The target, a PadR family transcriptional regulator from Chloroflexota: MSKRRLPLEQTLLGFLMQEPMHGYDMHQQVEAELGQVWYMGISNIYGALKRLEQSDQVESTLVPQEGRPPRKVYQITPAGEQSFMDWLRQPVPVIREMRVEFPTKLYFFRALDLQGVDDLITAQEAVCREHVERLEHKAAQCAPHDINQLVFDFRRRQIEAIIDWLPTCGEEI

The starting binder, a nanobody: QVQLQESGGGLVQPGGSLRLSCAASGTNVSTRVMGWYRQAPGKERELVASIRARGGLIYAESVEGRFTISRDNVKNTLYLQMNSLKPEDTAMYYCRDVFTDSWGQGTQVTVSS

Co-folded model of the target and the binder:
Amino acid sequence: MSKRRLPLEQTLLGFLMQEPMHGYDMHQQVEAELGQVWYMGISNIYGALKRLEQSDQVESTLVPQEGRPPRKVYQITPAGEQSFMDWLRQPVPVIREMRVEFPTKLYFFRALDLQGVDDLITAQEAVCREHVERLEHKAAQCAPHDINQLVFDFRRRQIEAIIDWLPTCGEEI
Amino acid sequence: QVQLQESGGGLVQPGGSLRLSCAASGTNVSTRVMGWYRQAPGKERELVASIRARGGLIYAESVEGRFTISRDNVKNTLYLQMNSLKPEDTAMYYCRDVFTDSWGQGTQVTVSS
Repeated sequence: MSKRRLPLEQTLLGFLMQEPMHGYDMHQQVEAELGQVWYMGISNIYGALKRLEQSDQVESTLVPQEGRPPRKVYQITPAGEQSFMDWLRQPVPVIREMRVEFPTKLYFFRALDLQGVDDLITAQEAVCREHVERLEHKAAQCAPHDINQLVFDFRRRQIEAIIDWLPTCGEEI
Repeated sequence: QVQLQESGGGLVQPGGSLRLSCAASGTNVSTRVMGWYRQAPGKERELVASIRARGGLIYAESVEGRFTISRDNVKNTLYLQMNSLKPEDTAMYYCRDVFTDSWGQGTQVTVSS
């Protein structure tokens, strides 16, 4: 299994779709708006901003502050906008990442007042059902009393819980 | 369906001013990420100015201080006020709703003496 991936760079791009801001303010917004989904320290925010700048997805300028050193204000570029929009419209392909990545997408559909969340939900359900089918096939191939039957059944039940939950997202967003 | 209709282009001398308008339907200008783009002959279309969902503004370096993007939520219209125009600003100017990738037909701005 690959390591759990956090959608930090795409999350920062999403906040910058709302307005240009400082890295400190982005950290505060991640905590305030997505703190129940995941946590990220300030050094990780600045690391992600550096990578986004290196790939031309954001730009920064120094803005004077009264009685303090200038602070960087970050803004999204057209390349960053496209990257964020492409990511936002795609279902989460790795089911294990759904706990973090999918609620983050839902947040941005609401925060940016976007249409199309029902299409995303439908696409996500299809991905989940494909995984269920693969697990059912694997379970059917197990010998009697194979411990892997329990493993595949557990994973299938987790995904079915996600499938049962997905319709409620359309009602709330 | 988003529909965007630009107006206000024309011929103007260097140093002059124009105001472009983009009348929108099928979208709400007050909450959407929108922008003005331009394409000069033989060049790629480039961002001129955009307004973020919360009202933050982004300007291309070449126009900052000279151009102002704004919106009128009652008229559902996006504006680009262009001052101190230069020959380099000559281009077809387009309005865009970013998330739907909807574009208007464009309005020509020509700056020449």

The site spans target residues L16 to P20, Q75 to R89 and L112 to L114. The nanobody meets it with all three CDR loops and some framework. Numbering runs sequentially along each chain, without an antibody scheme.

All structures and effects come from comparing computed models, not from measurement. Each step mutates the working design, the best binder so far.

## Step 1: R54Q

Q: May I ask whether R54Q is bad news for binding?

A: Yes, the prediction is very bad news. In CDR2, R54 lies against target Q18 and hydrogen-bonds to it. With the shorter, neutral glutamine, no reliable pose emerges, so R54 stays.

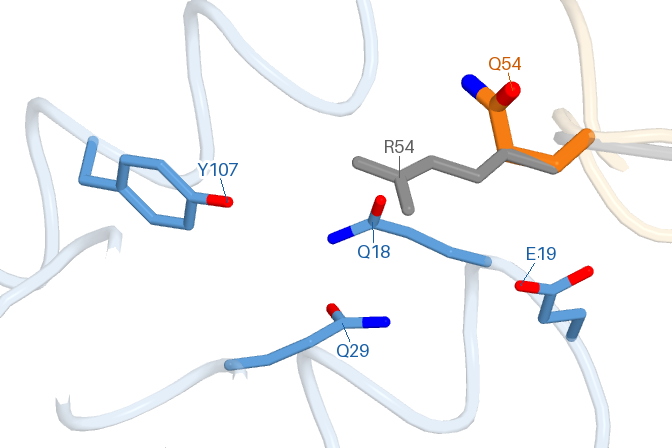
R54Q overlaid on the earlier pose near target Q18 and E19, with the old side chain gray, the new orange and target residues blue. In every panel, a dashed line is a polar contact in that particular model; the text follows the consensus of the predictions, so the two can differ.

## Step 2: R52W+F99L

Q: What's R52W+F99L likely to do to binding?

A: Likely diminish it greatly. R52 in CDR2 forms a salt bridge with target E81, while F99 in CDR3 nestles among hydrophobic target residues, including M17, L112 and L114. Either mutation could explain why the variant cannot be placed confidently. Both are dropped.

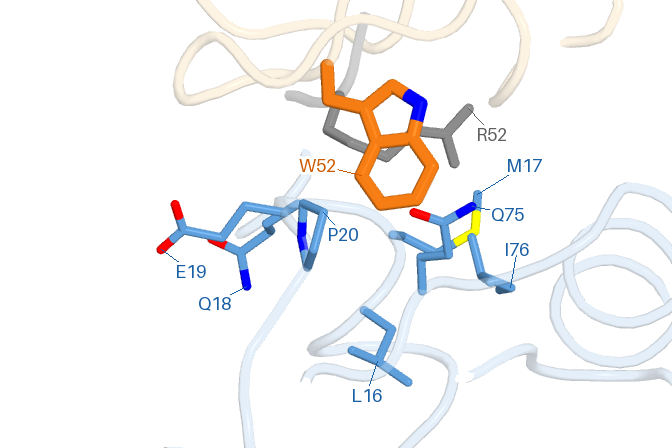
R52W beside target M17, Q18 and E19.

## Step 3: G55S

Q: Does the G55S variant gain or lose affinity?

A: It loses much of its predicted affinity and is discarded. G55 in CDR2 only grazes target Q18, so contacts do not explain why the pose becomes uncertain.

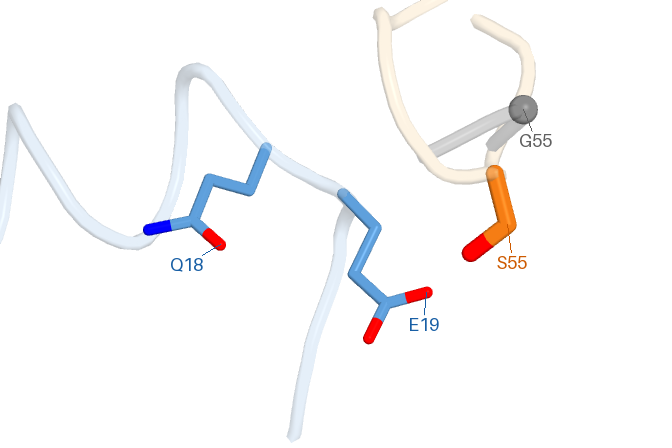
G55S overlaid on the earlier pose near target Q18 and E19.

## Step 4: L57M

Q: Does L57M compromise binding?

A: Yes, predicted binding suffers badly, with no dependable pose. L57 in CDR2 hardly reaches target P20, leaving the cause unclear. Leucine stays.

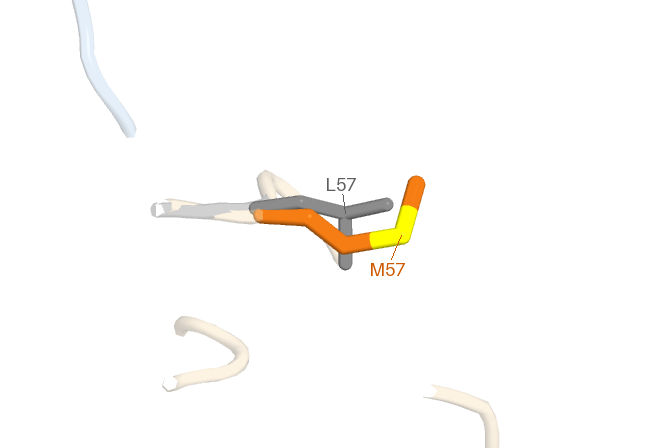
L57M, with no target residue near enough to draw.

## Step 5: R52Y+I58L

Q: Is R52Y+I58L bad news for binding?

A: Yes, it is predicted to be far worse and is set aside. Tyrosine cannot keep R52's salt bridge to target E81, and leucine reshapes a CDR2 side chain resting on target Q75. The pose is unresolved, and either change could be responsible.

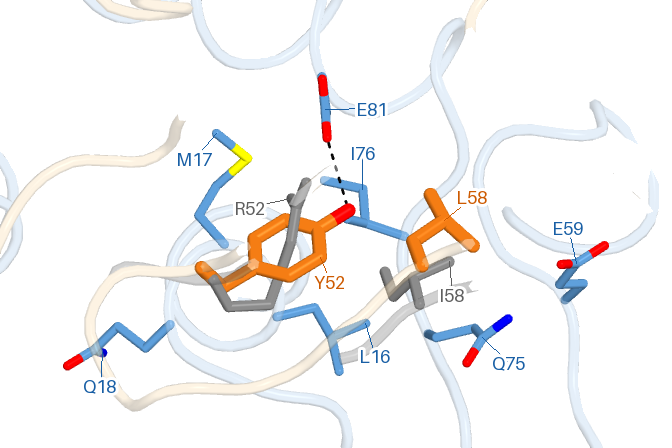
R52Y+I58L near target M17, Q75 and E81.

## Step 6: R54M

Q: What's R54M likely to do to binding?

A: Likely diminish it sharply, so R54 remains against target Q18. Methionine is long but uncharged and, like glutamine, yields no convincing pose. This suggests that positive charge matters here.

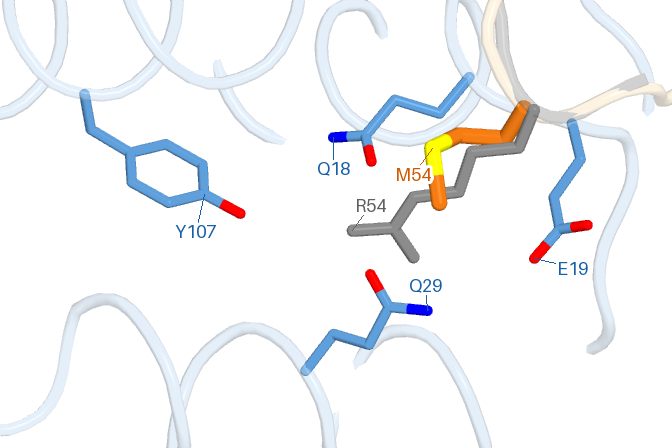
R54M overlaid on the earlier pose near target Q18 and E19.

## Step 7: G56N

Q: Does G56N gain or lose affinity?

A: It loses heavily in the prediction, leaving no clear pose. G56 skims target Q18, E19 and P20. Glycine stays, and its value may lie in letting CDR2 turn tightly.

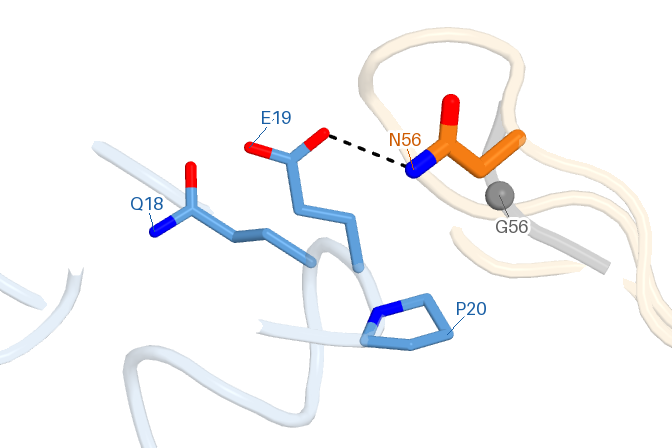
G56N beside target Q18, E19 and P20.

## Step 8: I58S

Q: Can you tell me if I58S compromises binding?

A: No, predicted binding is about the same. However, the pose changes: I58 rests on target Q75, whereas S58 hydrogen-bonds to target H137. The tie therefore says little about serine at the original site, and I58 stays.

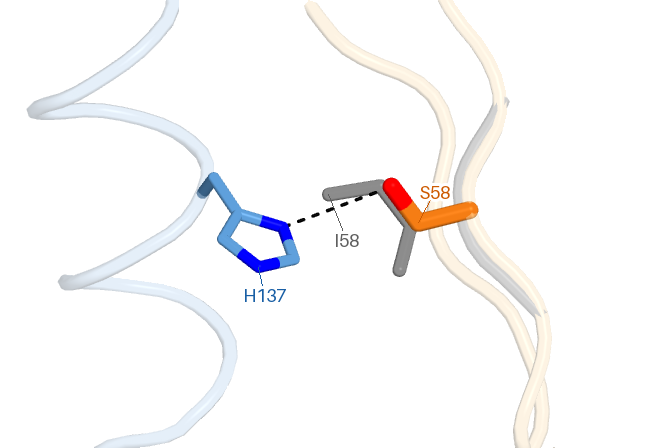
I58S near target H137, with the old binder overlaid on the new pose.

## Step 9: R52L

Q: Would R52L be bad news for binding?

A: Yes, modelled binding is far worse, and R52 is kept. Arginine lies along target M17, Q18 and E19 and pairs with E81. Leucine gives no trustworthy pose, perhaps because this design depends on that salt bridge.

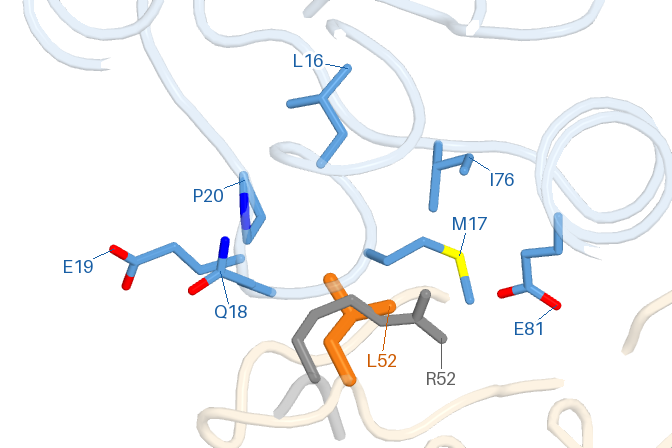
R52L among target M17, Q18, E19 and E81.

## Step 10: R32Q+L57N

Q: What's R32Q+L57N likely to do to binding?

A: Likely weaken it severely. R32 in CDR1 hydrogen-bonds to the backbone of target D113, and binder L57 brushes target P20. The variant has no settled pose, and the two effects cannot be separated. Neither mutation is kept.

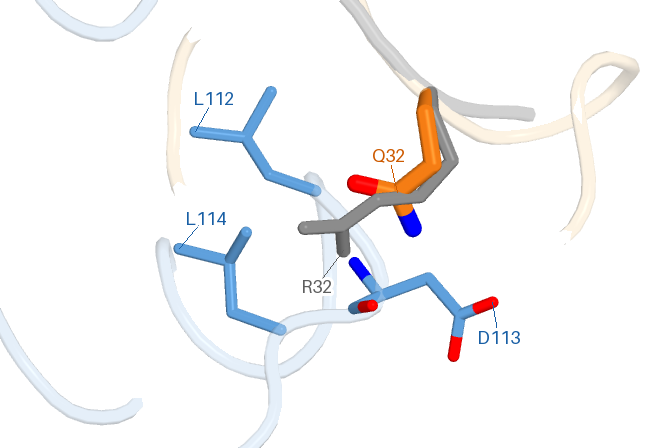
R32Q overlaid on the earlier pose near target L112, D113 and L114.

## Step 11: F99Y

Q: Does the F99Y variant gain or lose affinity?

A: It gains predicted affinity and becomes the working design. The ring loses contact with target F84 but still meets M17, M85, L112 and L114, and the backbone hydrogen bond to target R89 persists. Tyrosine's hydroxyl adds a hydrogen bond to the backbone of target L112, plausibly anchoring the ring.

Elsewhere, binder R96 gains a salt bridge with target E81, and binder V98 settles against the same glutamate. Binder A53 adds a backbone hydrogen bond with target Q18.

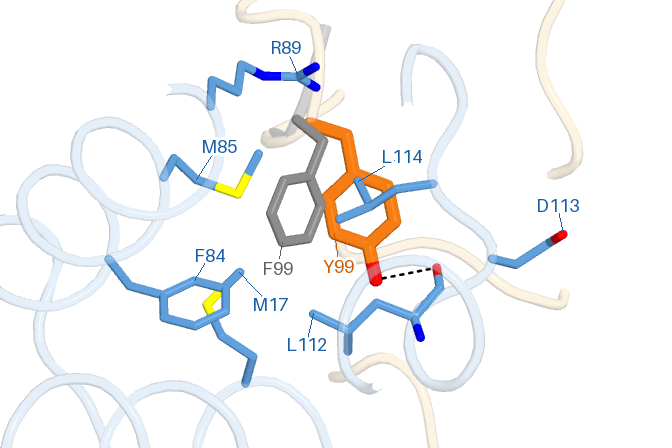
F99Y among target M17, M85, R89, L112 and L114.

## Step 12: T31K+R52N

Q: Does T31K+R52N compromise binding?

A: Yes, severely in the model, so both are dropped. T31 in CDR1 scarcely meets target L112 and D113, while binder R52 spans target M17 to E19, I76 and E81. Short, polar asparagine may cover that surface poorly, but the pose is uncertain and lysine could also contribute.

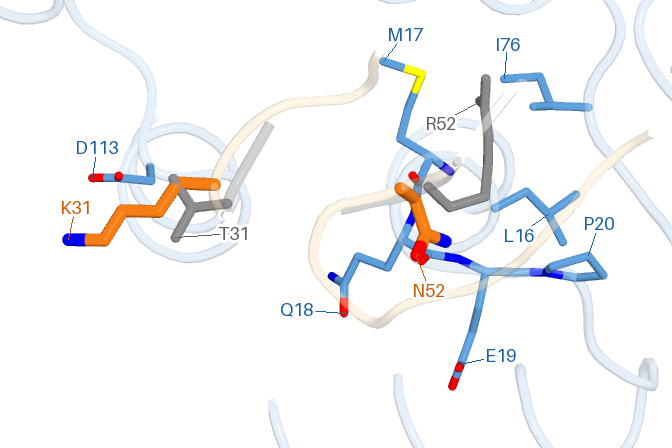
T31K+R52N overlaid on the earlier pose near target M17, Q18 and D113.

## Step 13: T31R+R54K

Q: May I ask whether T31R+R54K is bad news for binding?

A: No, the prediction is good news, and both join the working design. R31 reaches target D113 to form a salt bridge that threonine could not. K54 preserves the positive charge, backbone bond and packing at target Q18, adding a hydrogen bond there and contact with target E19. Binder Y99 loses its contact with target M17. Complementary charge probably helps, though neither mutation can take sole credit.

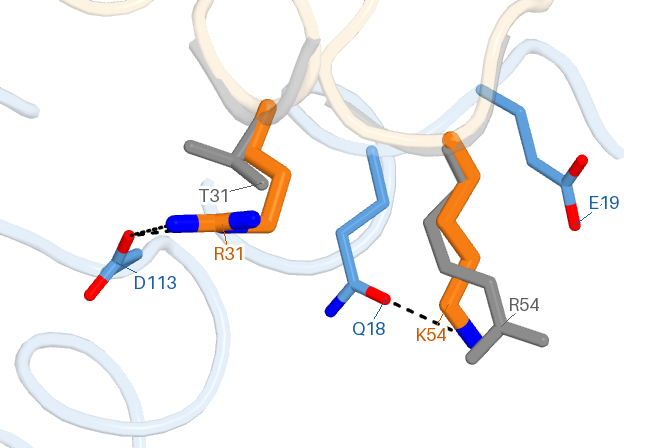
T31R+R54K with target Q18, E19 and D113.

## Step 14: I58Y

Q: What's I58Y likely to do to binding?

A: Likely diminish it greatly. No reliable pose remains, perhaps because the ring is too bulky for isoleucine's place against target Q75. I58 stays.

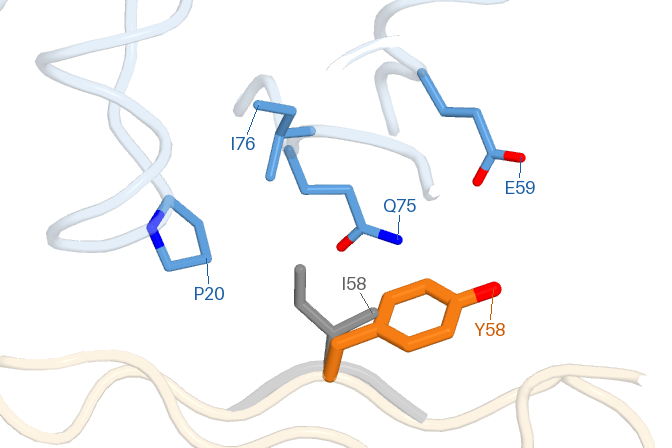
I58Y overlaid on the earlier pose near target P20, Q75 and I76.

## Step 15: R52M+G55N

Q: Does R52M+G55N gain or lose affinity?

A: It gains computed affinity, and both mutations carry forward. M52 still lies along target M17, Q18 and E19, but gives up target I76 and the E81 salt bridge. N55, like glycine, only grazes target Q18. Framework Y37 gains contact with target P78, while binder K54 loses target E19.

Flexible methionine may suffice now that binder R96 pairs with target E81, although its share of the gain is unknown.

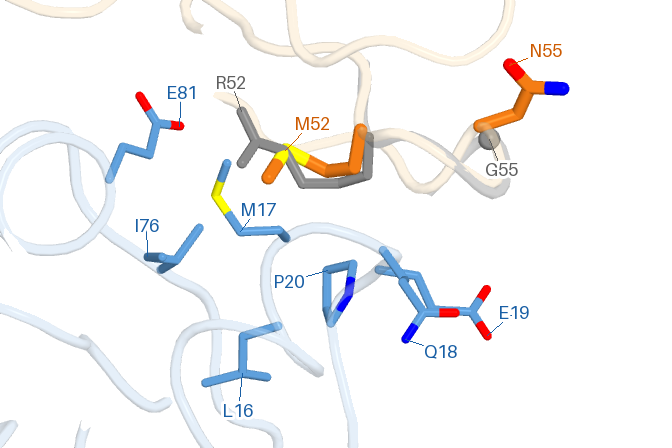
R52M+G55N near target M17, Q18, E19 and E81.

## Step 16: M52L

Q: Does M52L compromise binding?

A: No, predicted binding is essentially intact, but without a gain M52 stays. Leucine keeps target Q18 and E19 and trades M17 for P20. Binder A53 and I58 gain packing against target Q18 and I76, respectively. Leucine fares badly here in step 9, so the intervening mutations probably make arginine dispensable.

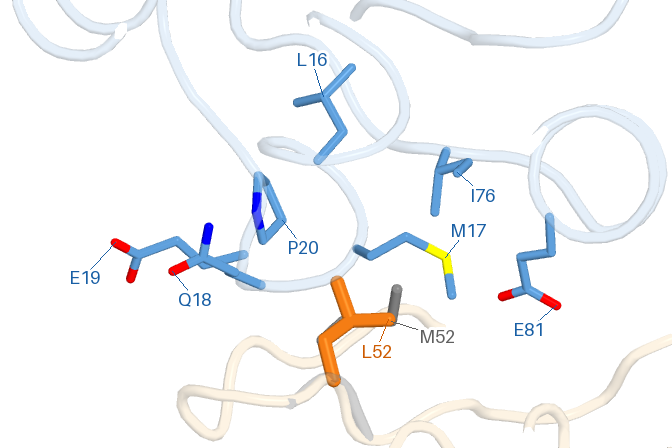
M52L beside target M17, Q18, E19 and P20.

## The resulting design

The best design comes from step 15, carries T31R+R52M+R54K+G55N+F99Y, and is predicted to bind far better than the start.

Its sequence: QVQLQESGGGLVQPGGSLRLSCAASGTNVSRRVMGWYRQAPGKERELVASIMAKNGLIYAESVEGRFTISRDNVKNTLYLQMNSLKPEDTAMYYCRDVYTDSWGQGTQVTVSS

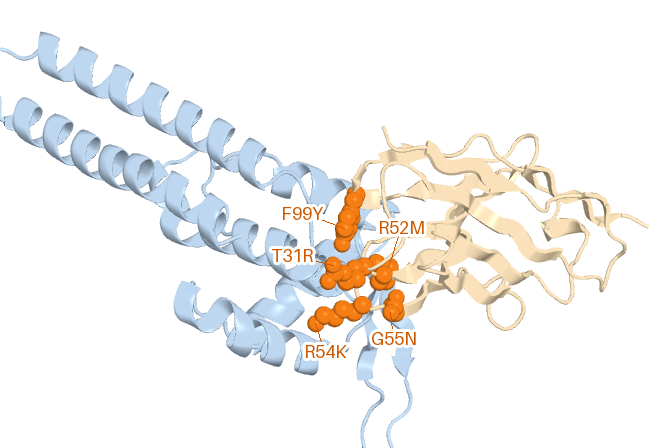
The final complex, with the target pale blue, the binder pale orange and side chains that differ from the start as orange spheres.

## What this target wants

The predictions favor tyrosine at binder position 99, where it packs against target L112 and L114 and hydrogen-bonds to the target backbone. They also favor positive side chains facing acidic ones: binder R31 at target D113, and binder R96 at target E81. Framework Y37 and L47 add packing against target P78.

In CDR2, positions 53 and 54 make backbone hydrogen bonds with target M17 and Q18. Position 54 does best with a positive residue, lysine or arginine. Position 52 favors a side chain that can lie along target Q18 and E19, and methionine or leucine serves once the other mutations are present.

The models argue against neutral replacements at 54, a bulky ring at 58, and removing R52 before target E81 has another partner. Positions 55 to 57 call for caution despite their light contacts: every variant there is predicted to be far worse, except G55N alongside R52M.